Engineer: The target is the head-tail adaptor protein from Caldilinea sp., possibly just one domain of it: MASSVVGKNQAATAFNKVWRMLGKPTLSIVVPISEWVLPTGVNYSRHYDQFVDENGVAVNVDWASQPSLSSPFLTRQAPRSVRLQLPGQSTVNEMTVVLPWSSIAQERIAAAWGVNINGQIYRVRSWECQPAGVDDPASIAVQLAEENR

The starting design is an antibody Fv, numbered sequentially along each chain: VH: DVQLQESGPSLVKPSQTLSLTCSVTGDAVNPNEWSWIRKFPGNRLEYMGYVFGKKLADYNPSLKSRISITRDTSKNQYYLDLNSVTTEDTATYYCANLERFYWGQGTLVTVSA VL: DIVLTQSPATLSVTPGNSVSLSCRASQSVRQYLHWYQQKSHESPRLLIKYAKIRSSGIPSRFRGRGRGTRFRLSINSVETEDFGMYFCQQSGRQQYTFGGGTKLEIK

Computed backbone of the complex, before any changes:
């Protein structure tokens, strides 16, 4: 569709213009745990969602030292807190970010352990290519939620 | 690339232990977890469990009293032991790494008297 | 354990027509739902990973969608090589589980 190619180029140009004006903000897409570099003798337990040593004892592993993909981004919505909490629930910040599309970025978002923005980890809640249903989208819209403890 | 190959007996008698070996070739040793899956007659797949440390493993609760999955990283092998088999354990057994989506070719094990 | 319910159990189709297969999870698995094709005497072949990403070498007529508990695999313009078993598999919870499968057969 000729109009879709023109629309993609216009969207990319518009994205880059705003992105440069805002100081070229970037985020990091942290690889899935299967690709983490773990200390000797440390393994990941899927059952308990935690890292353990050879005796099964919990070990902390720093996500900040793990491989990631850097990407430009723009925010569509500022983070917002959940207004009401059930007993025992924490406040959750959510936001939507937009990334330039590439097949690598799409795959990394789909498999991501988390997304780091300025030291804060967010989980990918959902994502959608824009426009949807085409082979060469212009961007990826990603709904992010702050990590629950 | 990575290849996984199952080996072991194709016929096991009831009440015996079914023992299989998965040999991994092509890539270096380090997928963090190594799995066993089986396919029953009638095309039902069952995830049996995985090993993720030298002796650390998680098993399907339906099998946990009679299954053991272990590995030997020096040989690039991991193993399935299924105790006290019955004819209901007749299936094609696969070793796999489902983090990277690698599958072995499968080996049919028949349990019959 | 997470139960994955696939429907229909059997789907008869004339080549050239399009189909949609369903997989429903008993609890949310977020995007961690994968689709495999398995032909007789072969190992499962990964078609779609993470609900929507085609595996390398998979034709564009295969498309995945869904998140959470409801997932679908679409095959546009079914070809003769597409007949066989289709399984969904989740990697979002504890022990991975498989759906019961959908047999795609020639009408």
């Amino acid at each position: 569709m000729a109009s879709s190619v023109v629309g993609k180029n216009q969207a990319a140009t518009a994205f880059n213009k705003v992105w440069r004006m805002l100081g070229k903000p970037t985020l990091s897409i942290v690889v899935p745990i299967s690709e983490w570099v773990l200390p000797t003798g440390v393994n990941y337990s899927r059952h308990y969602d935690q890292f353990v040593d050879e005796n099964g004892v919990a070990v902390n592993v720093d996500w900040a030292s793990q491989p990631s993909l850097s990407s430009p981004f723009l925010t569509r919505q500022a983070p917002r807190s959940v207004r009401l909490q059930l007993p025992g629930q924490s406040t959750v910040n959510e936001m939507t970010v937009v990334l330039p599309w590439s097949s690598i970025a799409q795959e990394r978002i789909a498999a991501a352990w988390g997304v780091n923005i300025n030291g804060q980890i967010y989980r990918v809640r959902s994502w959608e290519c824009q426009p949807a249903g085409v082979d060469d989208p212009a961007s990826i819209a990603v709904q992010l939620a702050e990590e629950n403890r | 690339d990575v290849q996984l190959q199952e080996s072991g007996p194709s016929l096991v008698k009831p009440s015996q232990t079914l023992s299989l070996t998965c040999s991994v070739t092509g890539d270096a040793v380090n997928p963090n977890e190594w799995s066993w899956i089986r396919k029953f007659p009638g095309n039902r797949l069952e995830y049996m469990g995985y090993v993720f440390g030298k002796k650390l493993a998680d098993y399907n609760p339906s099998l946990k009293s009679r299954i053991s999955i272990t590995r030997d990283t020096s040989k690039n092998q991991y193993y399935l032991d299924l105790n006290s088999v019955t004819t209901e354990d007749t299936a094609t057994y696969y070793c796999a790494n489902l983090e990277r989506f690698y599958w072995g070719q499968g080996t049919l094990v028949t349990v019959s008297a | 354990d997470i139960v994955l319910t696939q429907s229909p159990a059997t789907l008869s189709v004339t080549p050239g027509n399009s189909v949609s297969l369903s997989c429903r999870a008993s609890q949310s698995v977020r995007q961690y739902l994968h689709w495999y094709q398995q032909k007789s005497h072969e190992s499962p072949r990964l078609l779609i990973k993470y609900a929507k990403i085609r595996s390398s070498g998979i034709p564009s007529r295969f498309r995945g969608r869904g998140r959470g508990t409801r997932f679908r695999l679409s095959i546009n313009s079914v070809e003769t090589e597409d007949f066989g078993m289709y399984f969904c598999q989740q990697s979002g919870r504890q022990q991975y589980t498989f759906g019961g499968g959908t047999k795609l057969e020639i009408k």

How does it sit?

Analyst: Every structure and outcome here reflects a computed view of the interface, not a laboratory measurement. Target Arg46 forms a salt bridge with heavy Glu33, lies against heavy Tyr50, and hydrogen-bonds to heavy Tyr47, light Tyr96 and the backbone of light Gln94. At a second patch, light CDR-L2 covers target Gln106, Glu107, Ala110, Ala111 and Trp127, while light Lys49 pairs with target Glu107.

Engineer: Light Gln94, in CDR-L3, also rests on target His47. I only have budget for mutants that improve binding. Does Gln94Ser qualify?

Analyst: It qualifies; predicted binding goes up, and this becomes the parent for further mutations. Serine keeps the backbone hydrogen bond and packs against target Arg46 instead of His47, though heavy Phe52 leaves target Asn43. A small side chain probably fits better beside the arginine.

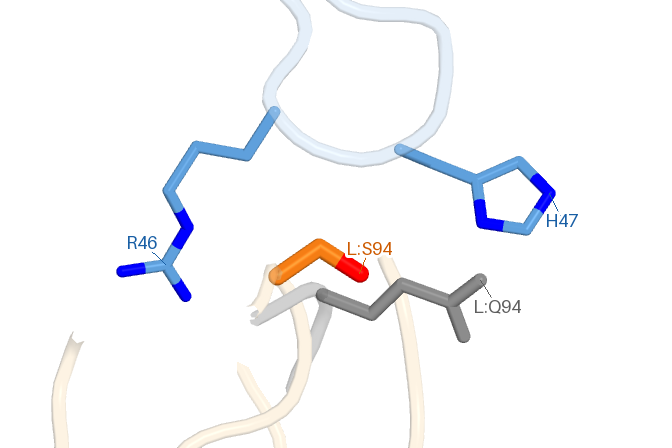
Light Gln94Ser, with the old side chain gray, the new one orange, and target Arg46 and His47 blue. Each close-up shows one of several predicted models, with close polar atoms joined by dashes; a bond that most other predictions lack is treated as absent in the text.

Engineer: Heavy Glu33, in CDR-H1, lies against target Arg46 and pairs with its charge. What verdict would you give Glu33Arg?

Analyst: Unfavourable; predicted binding drops sharply. No reliable pose emerges, but replacing a salt bridge with two facing positive charges is the likely cause.

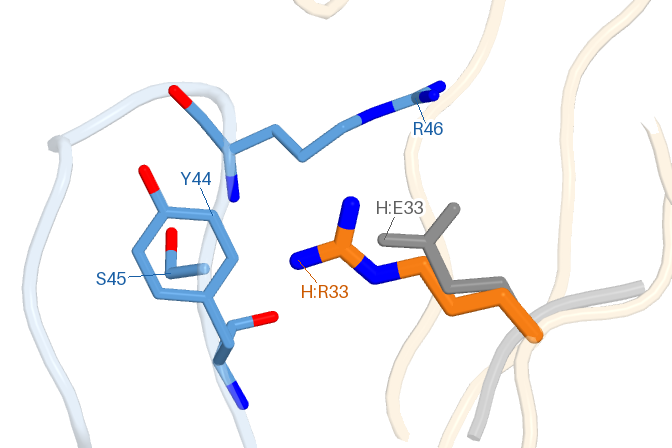
Heavy Glu33Arg laid onto the parent's pose, with target Tyr44, Ser45 and Arg46.

Engineer: How is the thermodynamic favourability of binding affected by heavy Glu33Trp, which replaces that same partner of target Arg46?

Analyst: It is predicted to go down. Tryptophan settles against target Ser34. Light Lys52 loses a salt bridge to target Glu128, and light Ser94 its backbone bond to target Arg46. The new packing apparently fails to repay those losses and the missing acid.

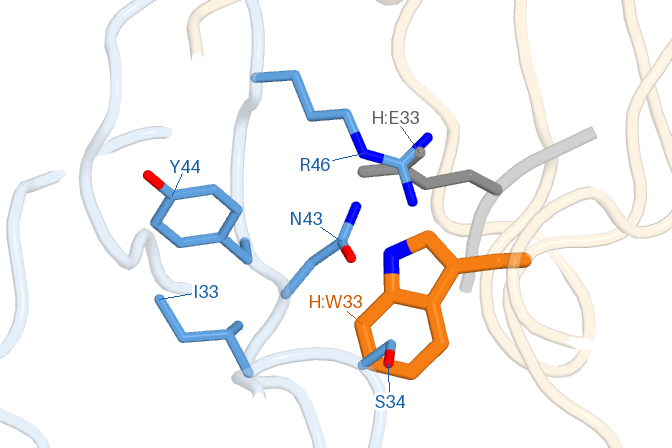
Heavy Glu33Trp, with target Ile33, Ser34, Asn43, Tyr44 and Arg46.

Engineer: Heavy Phe52, in CDR-H2, touches target Tyr44 and Ser45. Suppose heavy Phe52Asp accompanied heavy Glu33Trp, again removing the bridge to target Arg46. Would this be a poorer binder?

Analyst: Yes, a much poorer one is predicted. Tryptophan reaches target Ile33, Ser34, Tyr44 and Arg46, and aspartate hydrogen-bonds to target Asn43, but light Ser94 loses hold of target Arg46. Since the drop exceeds that for tryptophan alone, the phenylalanine's packing probably matters.

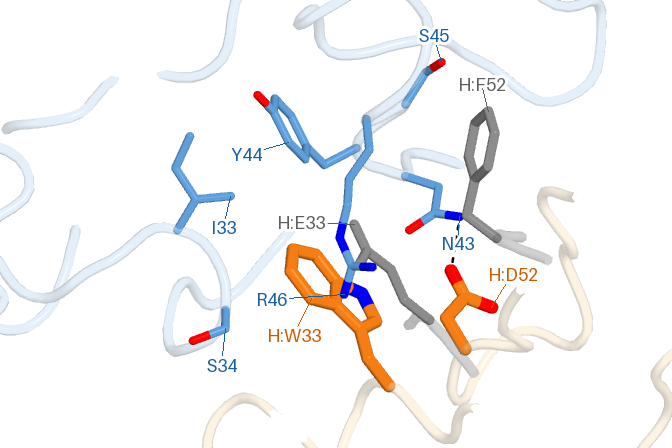
Heavy Glu33Trp and Phe52Asp, with target Ile33, Ser34 and Asn43 through Arg46.

Engineer: Heavy Glu33Lys puts lysine where glutamate pairs with target Arg46. Does it earn a place in my budget?

Analyst: It doesn't; predicted binding falls steeply, and the pose is uncertain. As with arginine, I suspect repulsion from target Arg46.

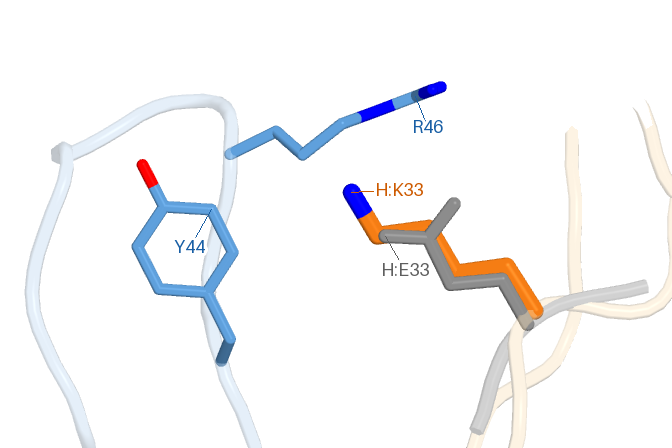
Heavy Glu33Lys laid onto the parent's pose, with target Tyr44 and Arg46.

Engineer: Light Ser94 holds target Arg46 through packing and a backbone bond. What is your verdict on Ser94Arg?

Analyst: Unfavourable; computed binding is far weaker. Arginine keeps the backbone bond and both touches and hydrogen-bonds to target His47, while light Lys52 loses its bridge to target Glu128. Bulk and positive charge near target Arg46 may outweigh the added bond.

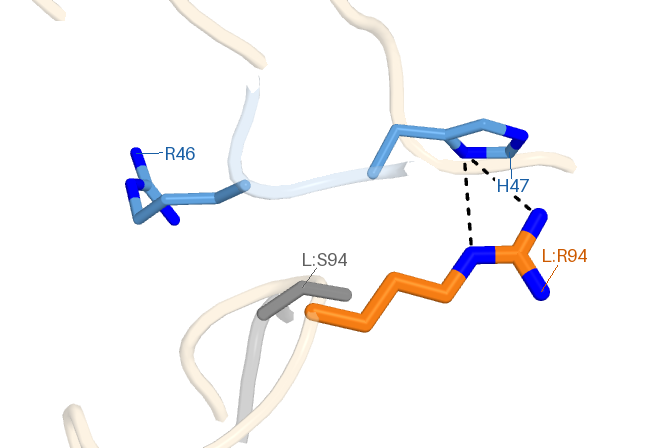
Light Ser94Arg, with target Arg46 and His47.

Engineer: Heavy Gly53 in CDR-H2 only grazes target Asn43, and light Arg30 in CDR-L1 brushes target Arg123 and Val124. How do heavy Gly53His and light Arg30Glu together affect the favourability of binding?

Analyst: It goes down in the prediction. Histidine hydrogen-bonds to the backbone of target Asp53 and Glu54 and leans on the latter, while glutamate bridges to target Arg123. These contacts look useful and don't explain the loss, and neither mutation can be singled out.

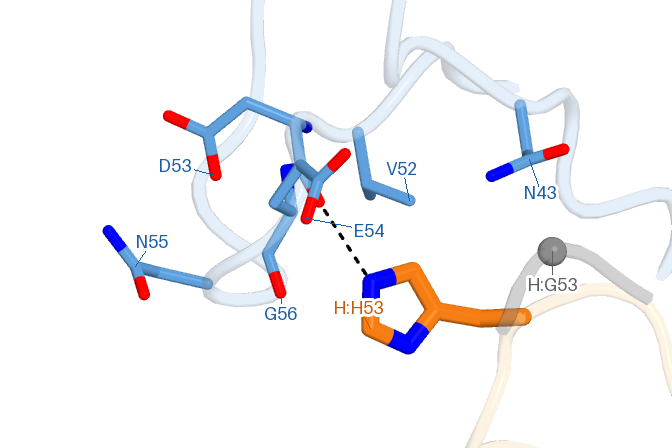
Heavy Gly53His, with target Asn43 and Val52 through Gly56.

Engineer: Heavy Leu56 in CDR-H2 hardly reaches target Val52, while light Tyr50 in CDR-L2 covers target Ala110 and Ala111. Suppose heavy Leu56Trp and light Tyr50Asp were present. Would binding be poorer?

Analyst: Yes, it is predicted to be far poorer, with no dependable pose. Aspartate may suit those nonpolar helical alanines badly, or tryptophan may crowd its site; the effects can't be separated.

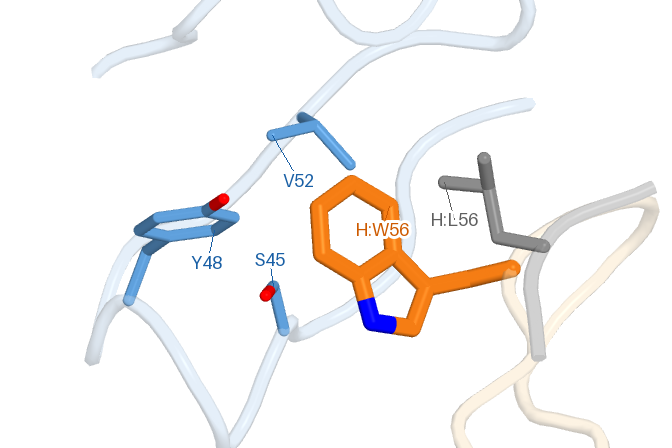
Heavy Leu56Trp laid onto the parent's pose, with target Ser45, Tyr48 and Val52.

Engineer: Back at light Ser94, against target Arg46, does Ser94Thr qualify for my budget?

Analyst: It doesn't; modelled binding goes down. Threonine keeps serine's contacts and also touches target His47, but heavy Glu33 stops packing against target Arg46. Glutamine, arginine and threonine all trail serine, suggesting that even an extra methyl group disturbs the fit.

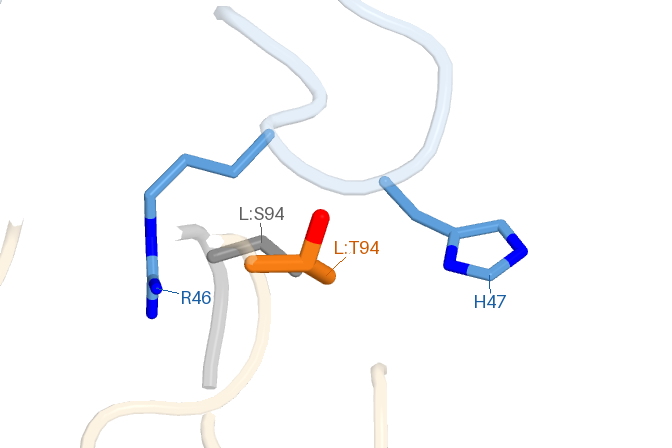
Light Ser94Thr, with target Arg46 and His47.

Engineer: Light Ile53, in CDR-L2, nestles among target Gln106, Glu107, Ala110 and Trp127. What verdict would you give Ile53Leu?

Analyst: Neutral; predicted binding is flat, so the parent stays. Leucine retains all of those except target Trp127. Some packing is lost elsewhere, while heavy Gly53 and Lys55 gain hydrogen bonds to target Asn43 and Asn55. The changes may simply balance.

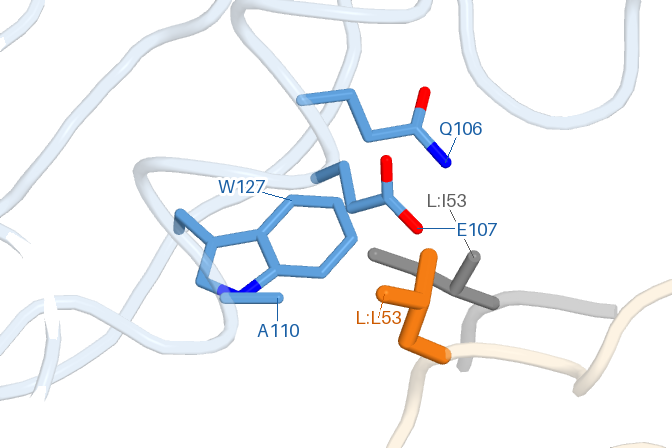
Light Ile53Leu, with target Gln106, Glu107, Ala110 and Trp127.

Engineer: Light Tyr96, in CDR-L3, lies against target Arg46 and hydrogen-bonds to it. What does Tyr96His do to the favourability of binding?

Analyst: It is predicted to fall a long way. Histidine keeps both kinds of contact, but heavy Glu33 loses its packing with target Arg46, and light Lys52 its bridge to target Glu128. The smaller ring may support the arginine less well, though the contacts hardly explain so large a drop.

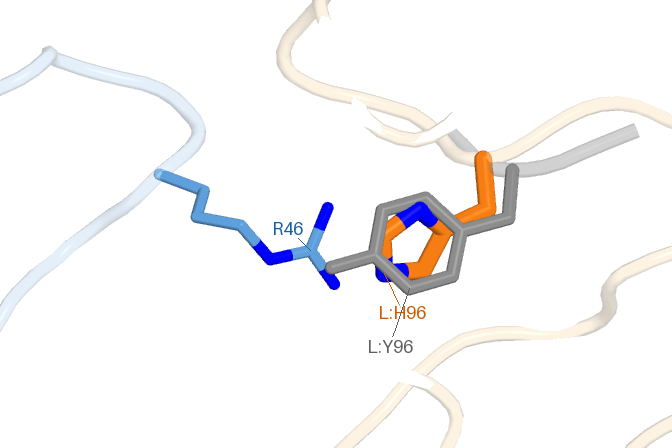
Light Tyr96His, with target Arg46.

Engineer: Light Tyr32, in CDR-L1, hydrogen-bonds to the backbone of target Ala112, and heavy Glu33 still pairs with target Arg46. Suppose light Tyr32Lys and heavy Glu33Trp were present. Would this be a poorer binder?

Analyst: No, a better one is predicted, and both mutations enter the parent. Tryptophan spreads over target Ser34, Tyr44 and Arg46. Lysine bonds to the backbone of target Ala110 and Ala111, and light Gln31 shifts from target Ala110 to Ser126 and Trp127. Tryptophan alone was unfavourable, so lysine makes the difference in this pairing, perhaps because its charge suits exposed carbonyls at a helix end. Its effect without tryptophan is unknown.

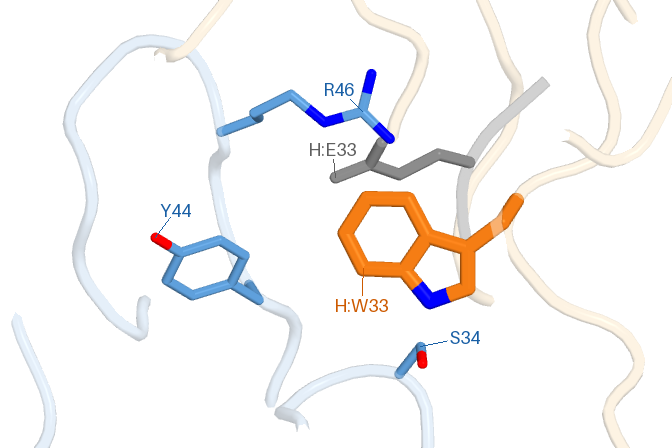
Heavy Glu33Trp, with target Ser34, Tyr44 and Arg46.

Engineer: Heavy Tyr50, in CDR-H2, flanks target Arg46 and bonds to its backbone, while light Lys32 holds those two target alanines. Does heavy Tyr50Glu with light Lys32Tyr merit my budget?

Analyst: It doesn't; expected binding drops greatly. Glutamate forms a salt bridge with target Arg46, the restored tyrosine returns to target Ala112, and light Gln31 lets go of target Ser126 and Trp127. The bridge apparently cannot replace both the aromatic packing and the lysine's bonds, though each mutation's share is unclear.

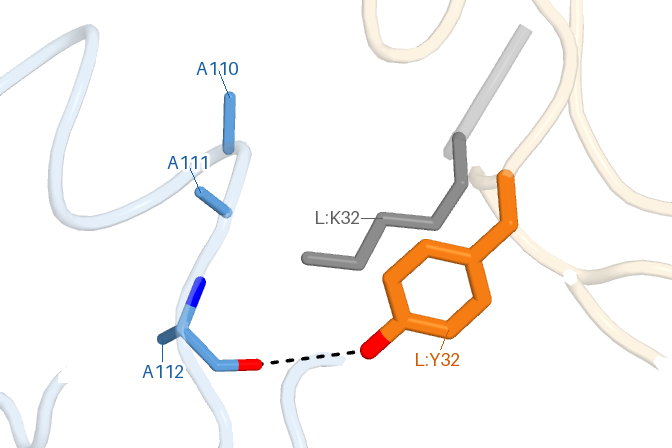
Light Lys32Tyr, with target Ala110, Ala111 and Ala112.

Engineer: Light Lys52, in CDR-L2, rests on target Trp127, bonds to its backbone and bridges to target Glu128. What is your verdict on Lys52Gln?

Analyst: Favourable; predicted binding goes up, making this the parent. Glutamine keeps only the packing, and light Lys32 loses its bond to target Ala111. However, light Arg30 escapes the like charge of target Arg123 and bonds to the backbone of target Val124. Light Arg67 regains target Ser126, and light Ser94 its backbone bond to target Arg46. The benefit may come from these surrounding adjustments.

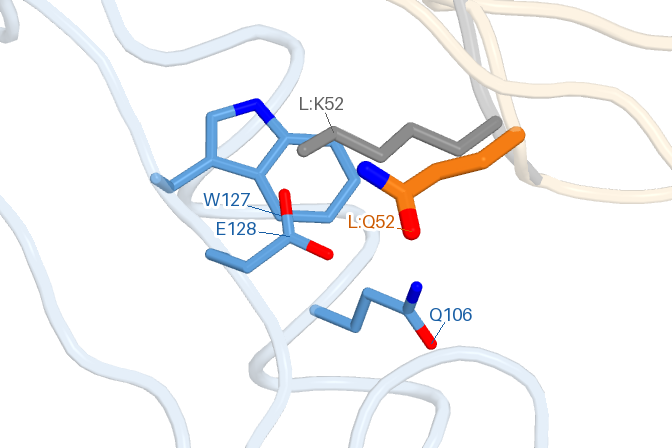
Light Lys52Gln, with target Gln106, Trp127 and Glu128.

Engineer: Heavy Asn30, in CDR-H1, has no lasting contact with the target. How does Asn30Asp affect the favourability of binding?

Analyst: It is essentially unaffected in the prediction, so the parent stays. Aspartate finds no steady partner either, which probably explains why, although light Ser94 loses a bond to the backbone of target His47.

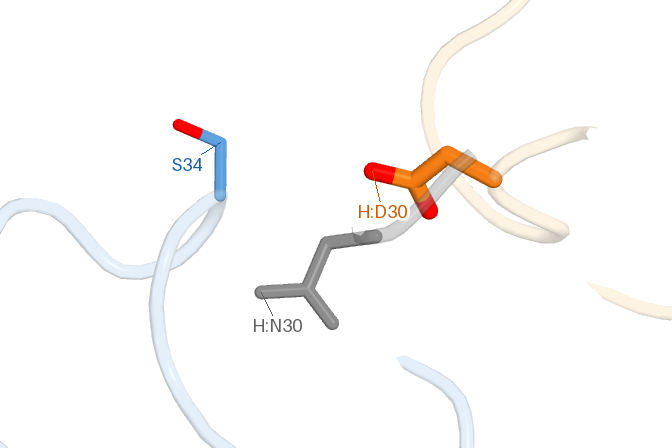
Heavy Asn30Asp, with the parent laid onto the mutant's pose and target Ser34 drawn.

Engineer: Which design is best overall?

Analyst: The one carrying heavy Glu33Trp with light Tyr32Lys, Lys52Gln and Gln94Ser. Its interface is modelled confidently, and it is predicted to bind far better than the start: VH: DVQLQESGPSLVKPSQTLSLTCSVTGDAVNPNWWSWIRKFPGNRLEYMGYVFGKKLADYNPSLKSRISITRDTSKNQYYLDLNSVTTEDTATYYCANLERFYWGQGTLVTVSA VL: DIVLTQSPATLSVTPGNSVSLSCRASQSVRQKLHWYQQKSHESPRLLIKYAQIRSSGIPSRFRGRGRGTRFRLSINSVETEDFGMYFCQQSGRSQYTFGGGTKLEIK

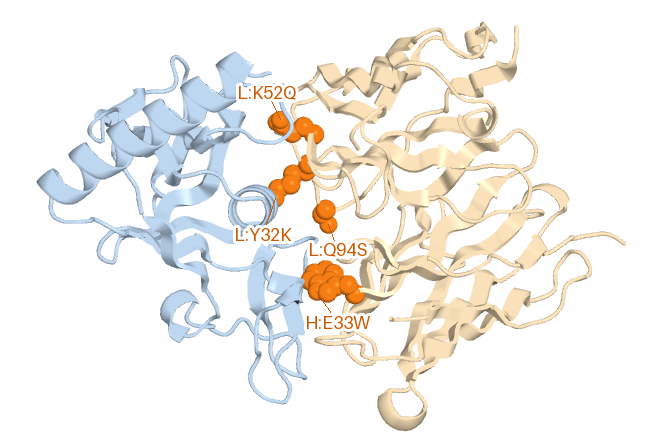
The whole final complex, with the target pale blue, the binder pale orange, and side chains that differ from the start as orange spheres.

Engineer: What does this target want from a binder?

Analyst: The predictions favour an aromatic surround for target Arg46: heavy Trp33, Tyr47 and Tyr50 and light Tyr96, with a small serine at light 94. Heavy Glu99 supplies the salt bridge in the final design, and heavy Phe52 packs nearby. At the second patch, they favour lysine at light 32 against the helix backbone, neutral glutamine at light 52 on target Trp127, and isoleucine or leucine at light 53, with light Tyr50 retained over the target alanines.

They disfavour positive charge at heavy 33, larger side chains at light 94 and histidine at light 96. Every mutant that traded an interface aromatic for an acid also fared badly, though each carried a second mutation. Finally, tryptophan at heavy 33 is favoured only alongside light Lys32, so the two are best kept together.